The target was a DUF1844 domain-containing protein from an unclassified Desulfuromonas, possibly a single domain of a larger chain. Its binding site was almost entirely helical, mixing greasy and aromatic side chains with charged ones. The binder was a nanobody, numbered here sequentially along its chain. Every structure and binding effect described below was inferred by computation, and none was observed.

Target sequence: MRISDRYRMVFDAISGHLARMRQAEQEKTAGVLDCIANAVSELRAQLETVGEIPQIKLEQRLAPILLSVHALLDRARVLLEADGCNDDAAAIWELEQQIYRLLNDL

Starting nanobody: QVQLVESGGGLVQPGGRLRLSCAASGFEGSPEVMQWYRQSPGTERELVAAIIGSRGFIDYGDSVKGRFTISRDNAKTTVYLEMNSLKPEDTATYYCSAHYKKQRYWGRGTQVTVSS

Predicted complex (target, then binder):
């Protein structure tokens, strides 16, 4: 599977999770949703052109984005853990693992 | 049993330097992610620095870029934070964090106080 396809899959997974959290009737801290929305926004900025990145430039172009996304998701998880929202925190952890795996394969 | 132990905190004047260490034990292999967080009273925990994956990708919080350096030893069980040009706003409890399997682990923290 191409790195660009995996990038799109990560975007879809995080965007889907954000949509599900927004549809839940549970109150979330504004900080949690903001962190995840910002992660989606950073991924979206490269989304339409990720397939055009030459292989030799993949790490240079994608690593900064993926590191920022990881940091935003990890902050959301810290907030969720502090509020006792363990199911939501575990879901964010699974998304963080997708970022970690993609970073390692660049 | 997994354990993270921070050391190296203390009282330092503005412009000073400190080096924090975080020793990790009880892991089979090395953690996937090792991080430094910090927290001041009345604030949320804030990411300071991270080393991610076996390739060692490094990220820093915006407020510490260019002043702090994260590194780790060859065994990947000890992480360091070199803190230079310290400012009063760097005053906080500094926590080591590690991701291992499906768990996040925290150390108990070490206090850094930057004051005249």
């Amino acid at each position: 599977m191409r790195i660009s396809d995996r990038y799109r899959m990560v975007f879809d997974a995080i965007s889907g999770h954000l949509a599900r959290m927004r549809q839940a009737e549970q109150e979330k801290t504004a900080g949690v949703l903001d962190c995840i929305a910002n992660a989606v926004s950073e991924l979206r900025a490269q989304l339409e052109t990720v397939g055009e990145i030459p292989q030799i430039k993949l790490e240079q172009r994608l690593a900064p984005i993926l590191l920022s996304v990881h940091a935003l998701l990890d902050r959301a998880r810290v907030l969720l853990e502090a509020d006792g929202c363990n199911d939501d925190a575990a879901a964010i952890w699974e998304l963080e693992q997708q970022i970690y795996r993609l970073l390692n394969d660049l | 049993q997994v354990q993270l132990v921070e050391s190296g905190g203390g009282l330092v004047q503005p412009g000073g330097r400190l080096r924090l260490s975080c020793a990790a034990s009880g892991f089979e292999g090395s953690p996937e992610v090792m991080q430094w967080y910090r927290q001041s009273p009345g604030t949320e925990r804030e990411l300071v620095a991270a080393i991610i994956g076996s390739r060692g990708f490094i990220d820093y919080g915006d407020s510490v870029k260019g002043r702090f350096t994260i590194s780790r030893d060859n065994a990947k069980t000890t992480v360091y934070l070199e803190m230079n040009s310290l400012k009063p706003e760097d005053t906080a409890t500094y926590y080591c964090s590690a991701h291992y399997k499906k768990q996040r682990y925290w150390g108990r923290g070490t206090q850094v106080t930057v004051s005249s």

At the outset, the binder's CDR2 loop lay over target Leu67, while CDR1 reached target Tyr100. CDR3 and the framework met the target around Asp74, Arg77 and Val78.

Owing to I52F and F57Y, both in CDR2, the predicted complex strengthened greatly. Binder Ile52 had rested on target Leu67 and His70, and the larger phenylalanine also reached Tyr100 and Leu103. Tyr57 kept the old ring's packing on target Glu59, Ala63, Leu67 and Leu103, and added a hydrogen bond to Glu59. Either gain could have helped, and this mutant became the parent sequence.

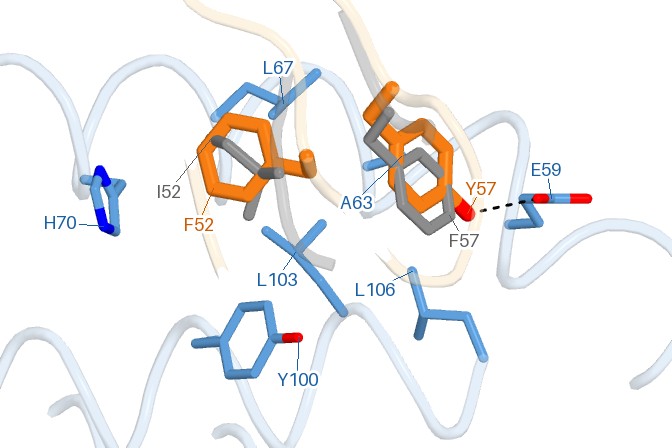
I52F and F57Y near target Glu59, Leu67, His70 and Tyr100, with old side chains gray, new ones orange and target residues blue. These views use one predicted model apiece and draw its polar contacts as dashes; the text goes by what most predictions agree on, which may be fewer bonds.

Against the target, the mutant with Y57H and R104F was predicted to perform far worse than the parent sequence. No reliable pose emerged. Histidine offered a smaller, more polar ring at 57, and phenylalanine could not reproduce the salt bridge from Arg104, in CDR3, to target Asp74. Either loss might have been responsible.

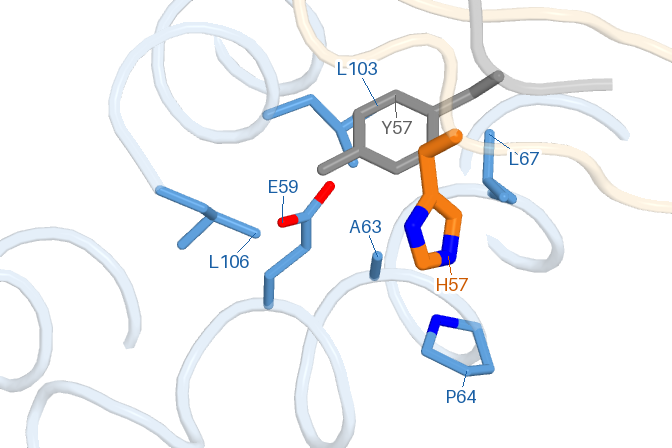
Y57H beside target Glu59, Ala63, Leu67 and Leu103.

With E32Y and S54F, the modelled interaction was favoured. In CDR1, Glu32 had touched only target Gln97 and Tyr100. Tyrosine packed against both, extended to His70 and Trp93, and hydrogen-bonded to His70 and Glu96, so a ring with a polar tip seemed to suit this partly aromatic patch. Phe54 traded serine's hydrogen bond to target Asn104 for packing, and binder Lys102 gained a salt bridge to target Glu94. Both replacements entered the parent sequence.

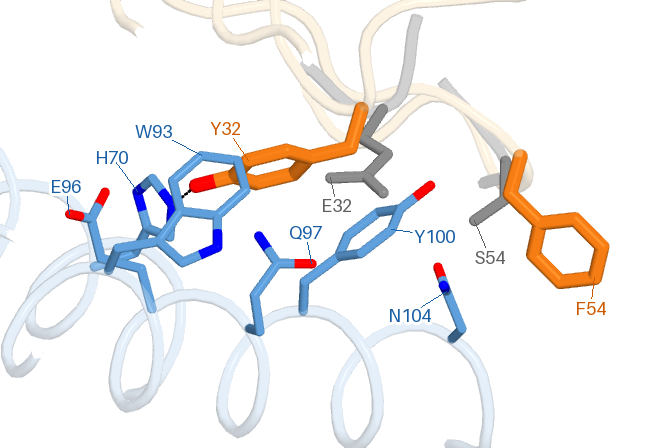
E32Y and S54F among target His70, Trp93, Tyr100 and Asn104.

After F54I and D59Q, the complex was predicted to form far less readily. Ile54 only grazed target Tyr100 and Asn104, perhaps because a branched side chain could not lie as flat as a ring. Gln59 kept aspartate's contact with target Leu67 and added a hydrogen bond to its backbone, but binder Tyr32 and Arg55 both lost contacts.

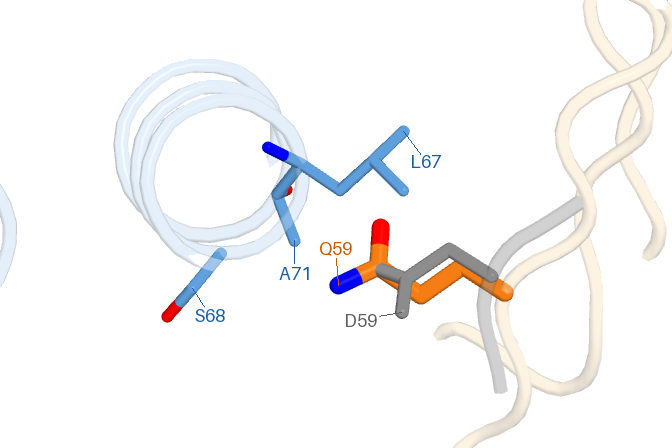
D59Q beside target Leu67, Ser68 and Ala71.

Introducing F54S and H99F sharply decreased the computed affinity, and the nanobody adopted a different pose. In CDR3, His99 had hydrogen-bonded to target Arg77 and leaned on Trp93. Phenylalanine, unable to make that bond, lay instead against target Tyr100, Arg101 and Asn104, while Ser54 left Asn104 for Glu59. Losing a polar anchor may have contributed to the shift.

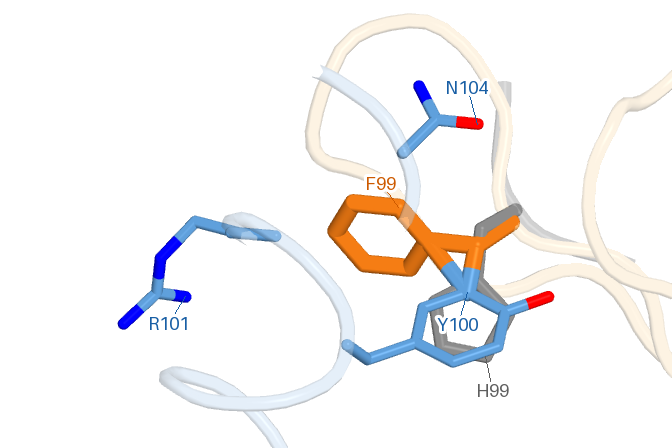
H99F near target Tyr100, Arg101 and Asn104, with the old binder overlaid on the new pose.

Owing to Y32S and F52Y, the modelled complex weakened greatly. Of tyrosine's broad footprint, little Ser32 retained only the contact with target Tyr100. Tyr52 gained a hydrogen bond to target His70 and touched Leu103, but left Tyr100. The new bond apparently did not repay the lost packing.

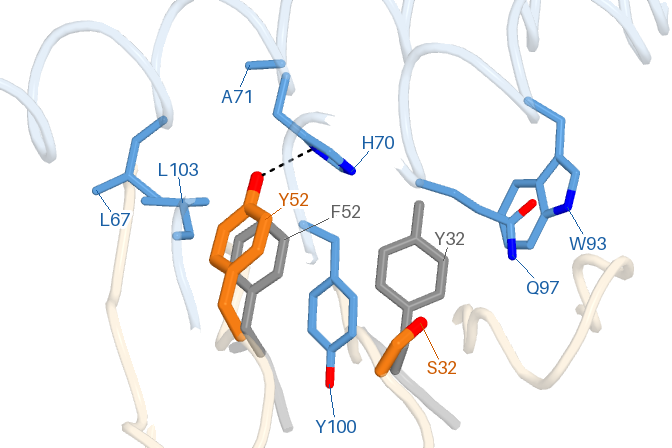
Y32S and F52Y around target Leu67, His70, Trp93 and Tyr100.

The mutant carrying F52M and K102Q was expected to perform far worse than the parent sequence, and could not be placed with confidence. Flexible methionine replaced the ring against target Leu67, His70 and Tyr100. Glutamine removed the charge from Lys102, which had lain on target Trp93 and paired with Glu94. Their effects could not be separated.

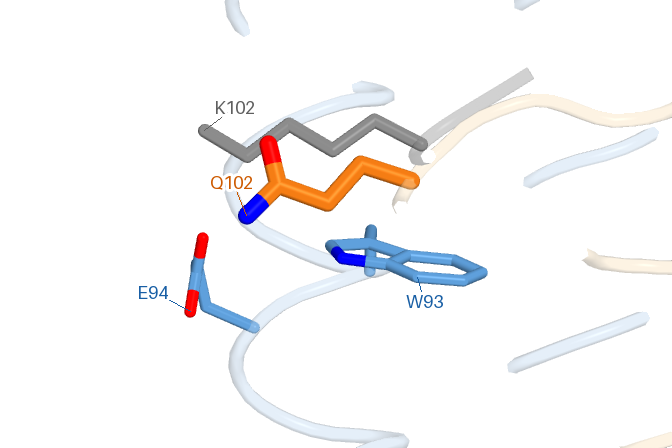
K102Q beside target Trp93 and Glu94, overlaid on the earlier pose.

With Y32H and R104L, the predicted interaction was strongly disfavoured, leaving no dependable pose. Binder Arg104 had bridged target Asp74 and Glu81, despite the like charge of nearby Arg77, and leucine offered these acids no partner. Histidine at 32 may also have been too short to stand in for tyrosine.

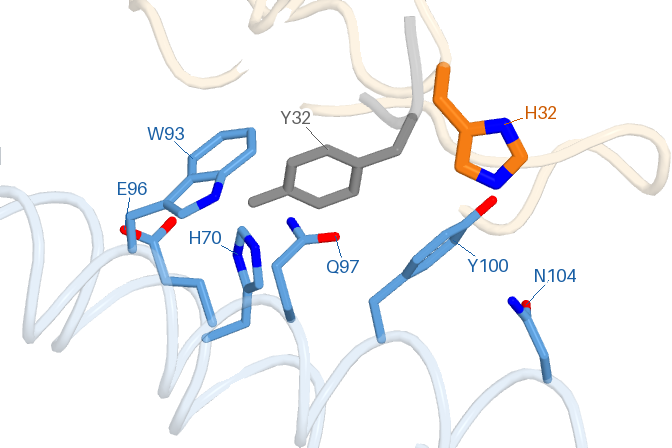
Y32H among target His70, Trp93, Glu96 and Tyr100, overlaid on the earlier pose.

After F52G and R104H, the modelled complex formed far less readily, and its geometry was uncertain. Glycine left no side chain to cover target Leu67 and His70. Histidine, shorter than arginine and mostly neutral, was probably a poor partner for target Asp74 and Glu81.

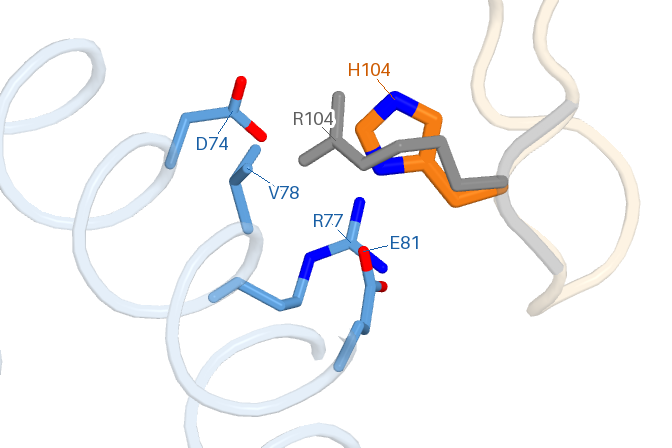
R104H near target Asp74, Arg77 and Glu81, overlaid on the earlier pose.

Introducing Y32R and F54T decreased the predicted affinity. Arg32 hydrogen-bonded to target Gln97 and touched Tyr100, but gave up His70, Trp93 and Glu96 and approached the like-charged Arg101. Thr54 exchanged packing on target Asn104 for a hydrogen bond to Tyr100. The salt bridge from binder Lys102 also disappeared, and a few contacts gained elsewhere did not seem to compensate.

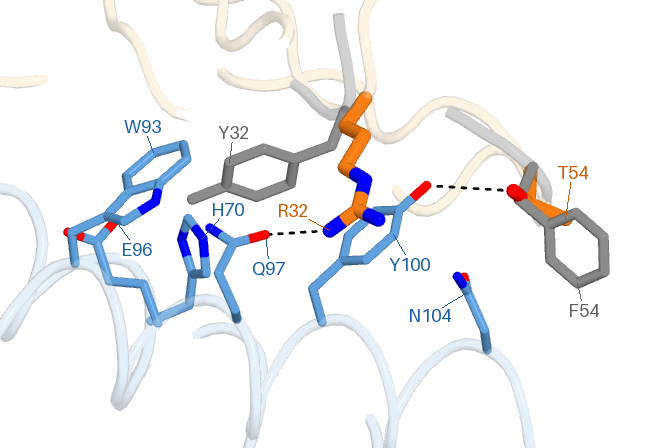
Y32R and F54T near target His70, Gln97, Tyr100 and Asn104.

Owing to F52M and H99Y, the computed complex weakened severely, with no trustworthy pose. Tyrosine may have been too bulky for histidine's place between target Arg77 and Trp93. However, F52M had already appeared in another mutant that could not be placed, so the missing ring at 52 was an equally plausible cause.

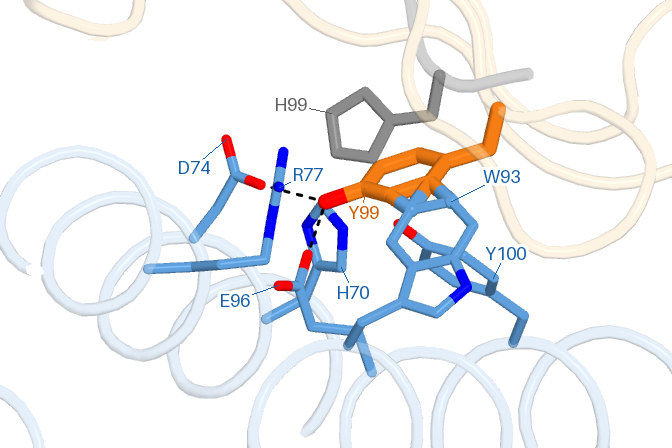
H99Y near target Asp74, Arg77 and Trp93.

The form bearing Y32D and R55K was predicted to perform worse than the parent sequence. Asp32, like serine before it, touched only target Tyr100. In CDR2, Lys55 kept arginine's packing on target Asn104 and its bond to the Leu106 backbone, but lost the Glu59 salt bridge and the bond to the Asn104 backbone. Both positions thus held less of the target.

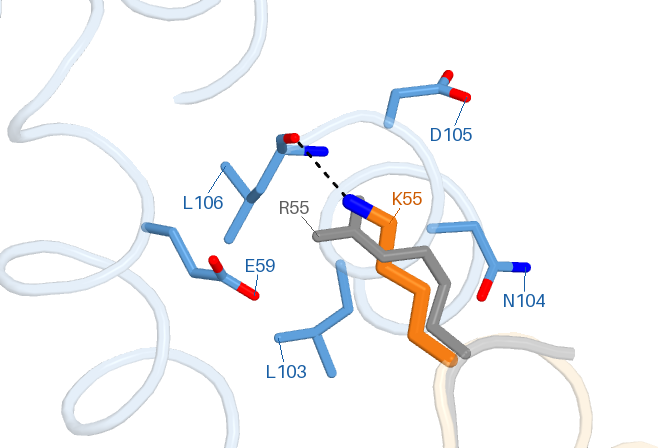
R55K beside target Glu59, Asn104 and Leu106.

With G53P and H99Q, the computed interaction was favoured. Gln99 gave up histidine's packing on target Trp93 but hydrogen-bonded to both Asp74 and Arg77, as suits an amide that can donate and accept at once. Gly53 had hardly met the target, and proline made no lasting contact, so any benefit there may have come from stiffening CDR2. Binder Tyr32 also switched a hydrogen bond from target Glu96 to Gln97. This mutant became the parent sequence.

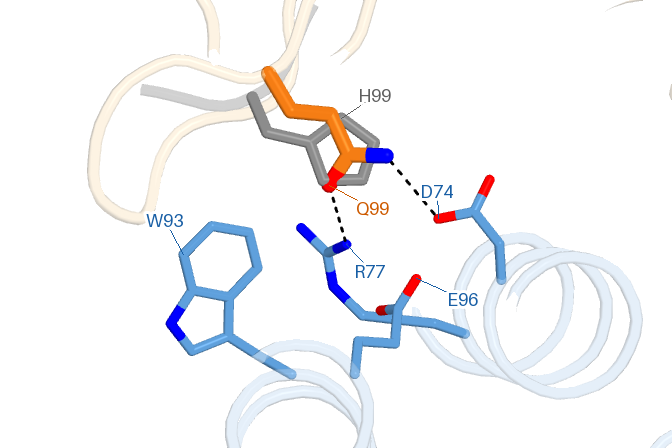
H99Q beside target Asp74, Arg77 and Trp93.

After Y57H and Q99H, the complex was expected to form far less readily, and no convincing pose was found. The return to histidine at 99 removed the amide linking target Asp74 and Arg77, though earlier parents had tolerated His99. Suspicion therefore fell more on His57, which probably covered target Ala63, Leu67 and Leu103 poorly.

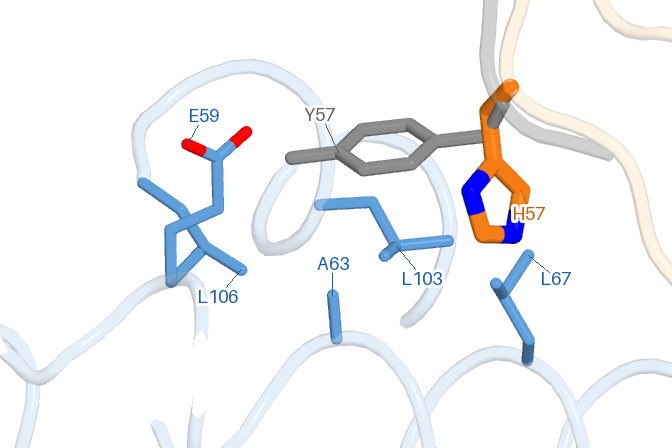
Y57H near target Glu59, Ala63, Leu67 and Leu103, overlaid on the earlier pose.

Introducing F52L and R55H greatly decreased the modelled affinity and left the pose unresolved. Leucine kept the greasiness at 52 but lacked a flat face for target His70 and Tyr100. Histidine was unlikely to match the reach of Arg55 to target Glu59 and Asn104.

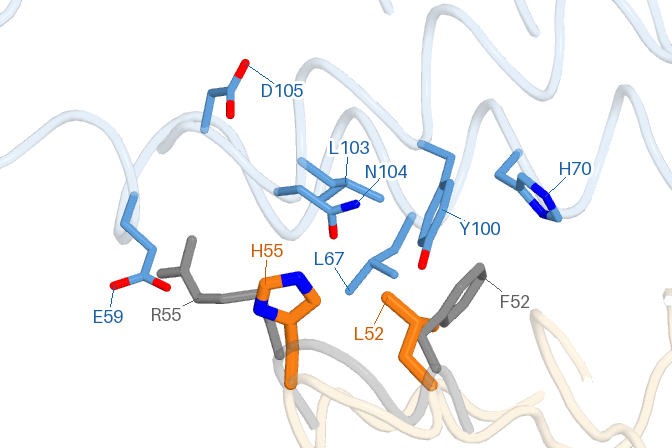
F52L and R55H near target Glu59, His70, Tyr100 and Asn104, overlaid on the earlier pose.

With R55K and Y57F, the predicted complex held about as well as before. Lys55 lost the salt bridge to target Glu59 but kept its packing and backbone hydrogen bond at Asn104. Phe57 lost its hydrogen bond to Glu59 but preserved all the ring's packing. The polar links to Glu59 therefore seemed dispensable, which suggested that I52F had driven the earlier gain in CDR2. The parent sequence was retained.

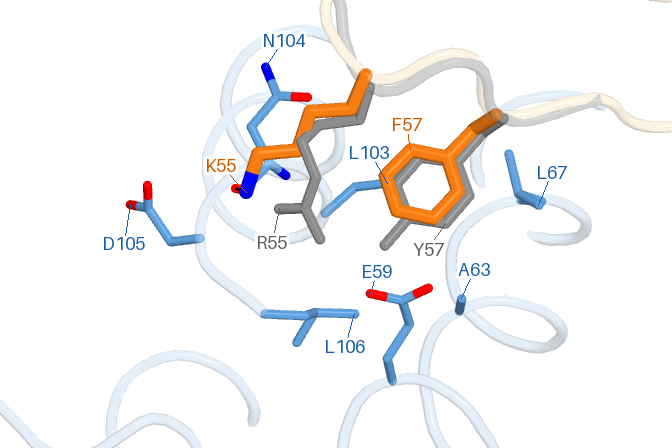
R55K and Y57F near target Glu59, Leu67, Leu103 and Asn104.

The best design overall carried E32Y, I52F, G53P, S54F, F57Y and H99Q. It had a confidently modelled interface and was predicted to bind far better than the starting nanobody.

Final nanobody: QVQLVESGGGLVQPGGRLRLSCAASGFEGSPYVMQWYRQSPGTERELVAAIFPFRGYIDYGDSVKGRFTISRDNAKTTVYLEMNSLKPEDTATYYCSAQYKKQRYWGRGTQVTVSS

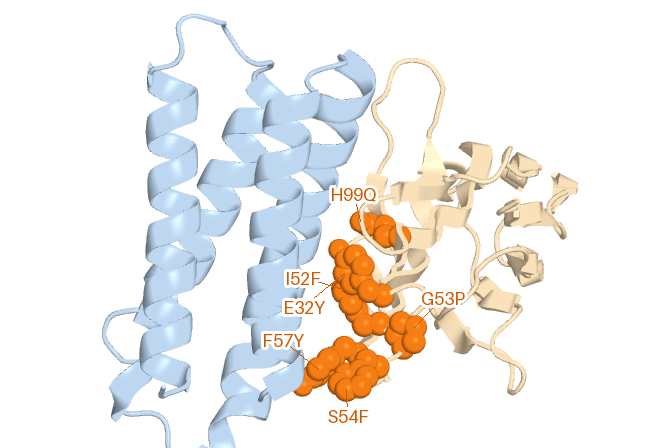
The final complex, with the target pale blue, the binder pale orange and side chains differing from the start as orange spheres.

Because replacements always came in pairs, lessons about single positions remained inferences. The predictions favoured aromatic cover from CDR1 and CDR2: tyrosine at 32 against target His70, Gln97 and Tyr100, phenylalanine at 52 on Leu67, His70 and Tyr100, phenylalanine at 54 on Asn104, and tyrosine or phenylalanine at 57 over Ala63, Leu67 and Leu103. Proline fitted at 53, and either arginine or lysine served at 55.

In CDR3, they favoured polar partners: glutamine at 99 for target Asp74 and Arg77, lysine at 102 for Glu94, and arginine at 104 for Asp74 and Glu81. Binder Gln35, Tyr37, Glu44 and Trp106 also held the target around Asp74, Arg75 and Val78, but were never varied. The predictions argued against giving up the rings at 32, 52 and 54, adding a hydroxyl at 52, placing histidine at 57 or a larger aromatic at 99, and removing the positive charge at 104.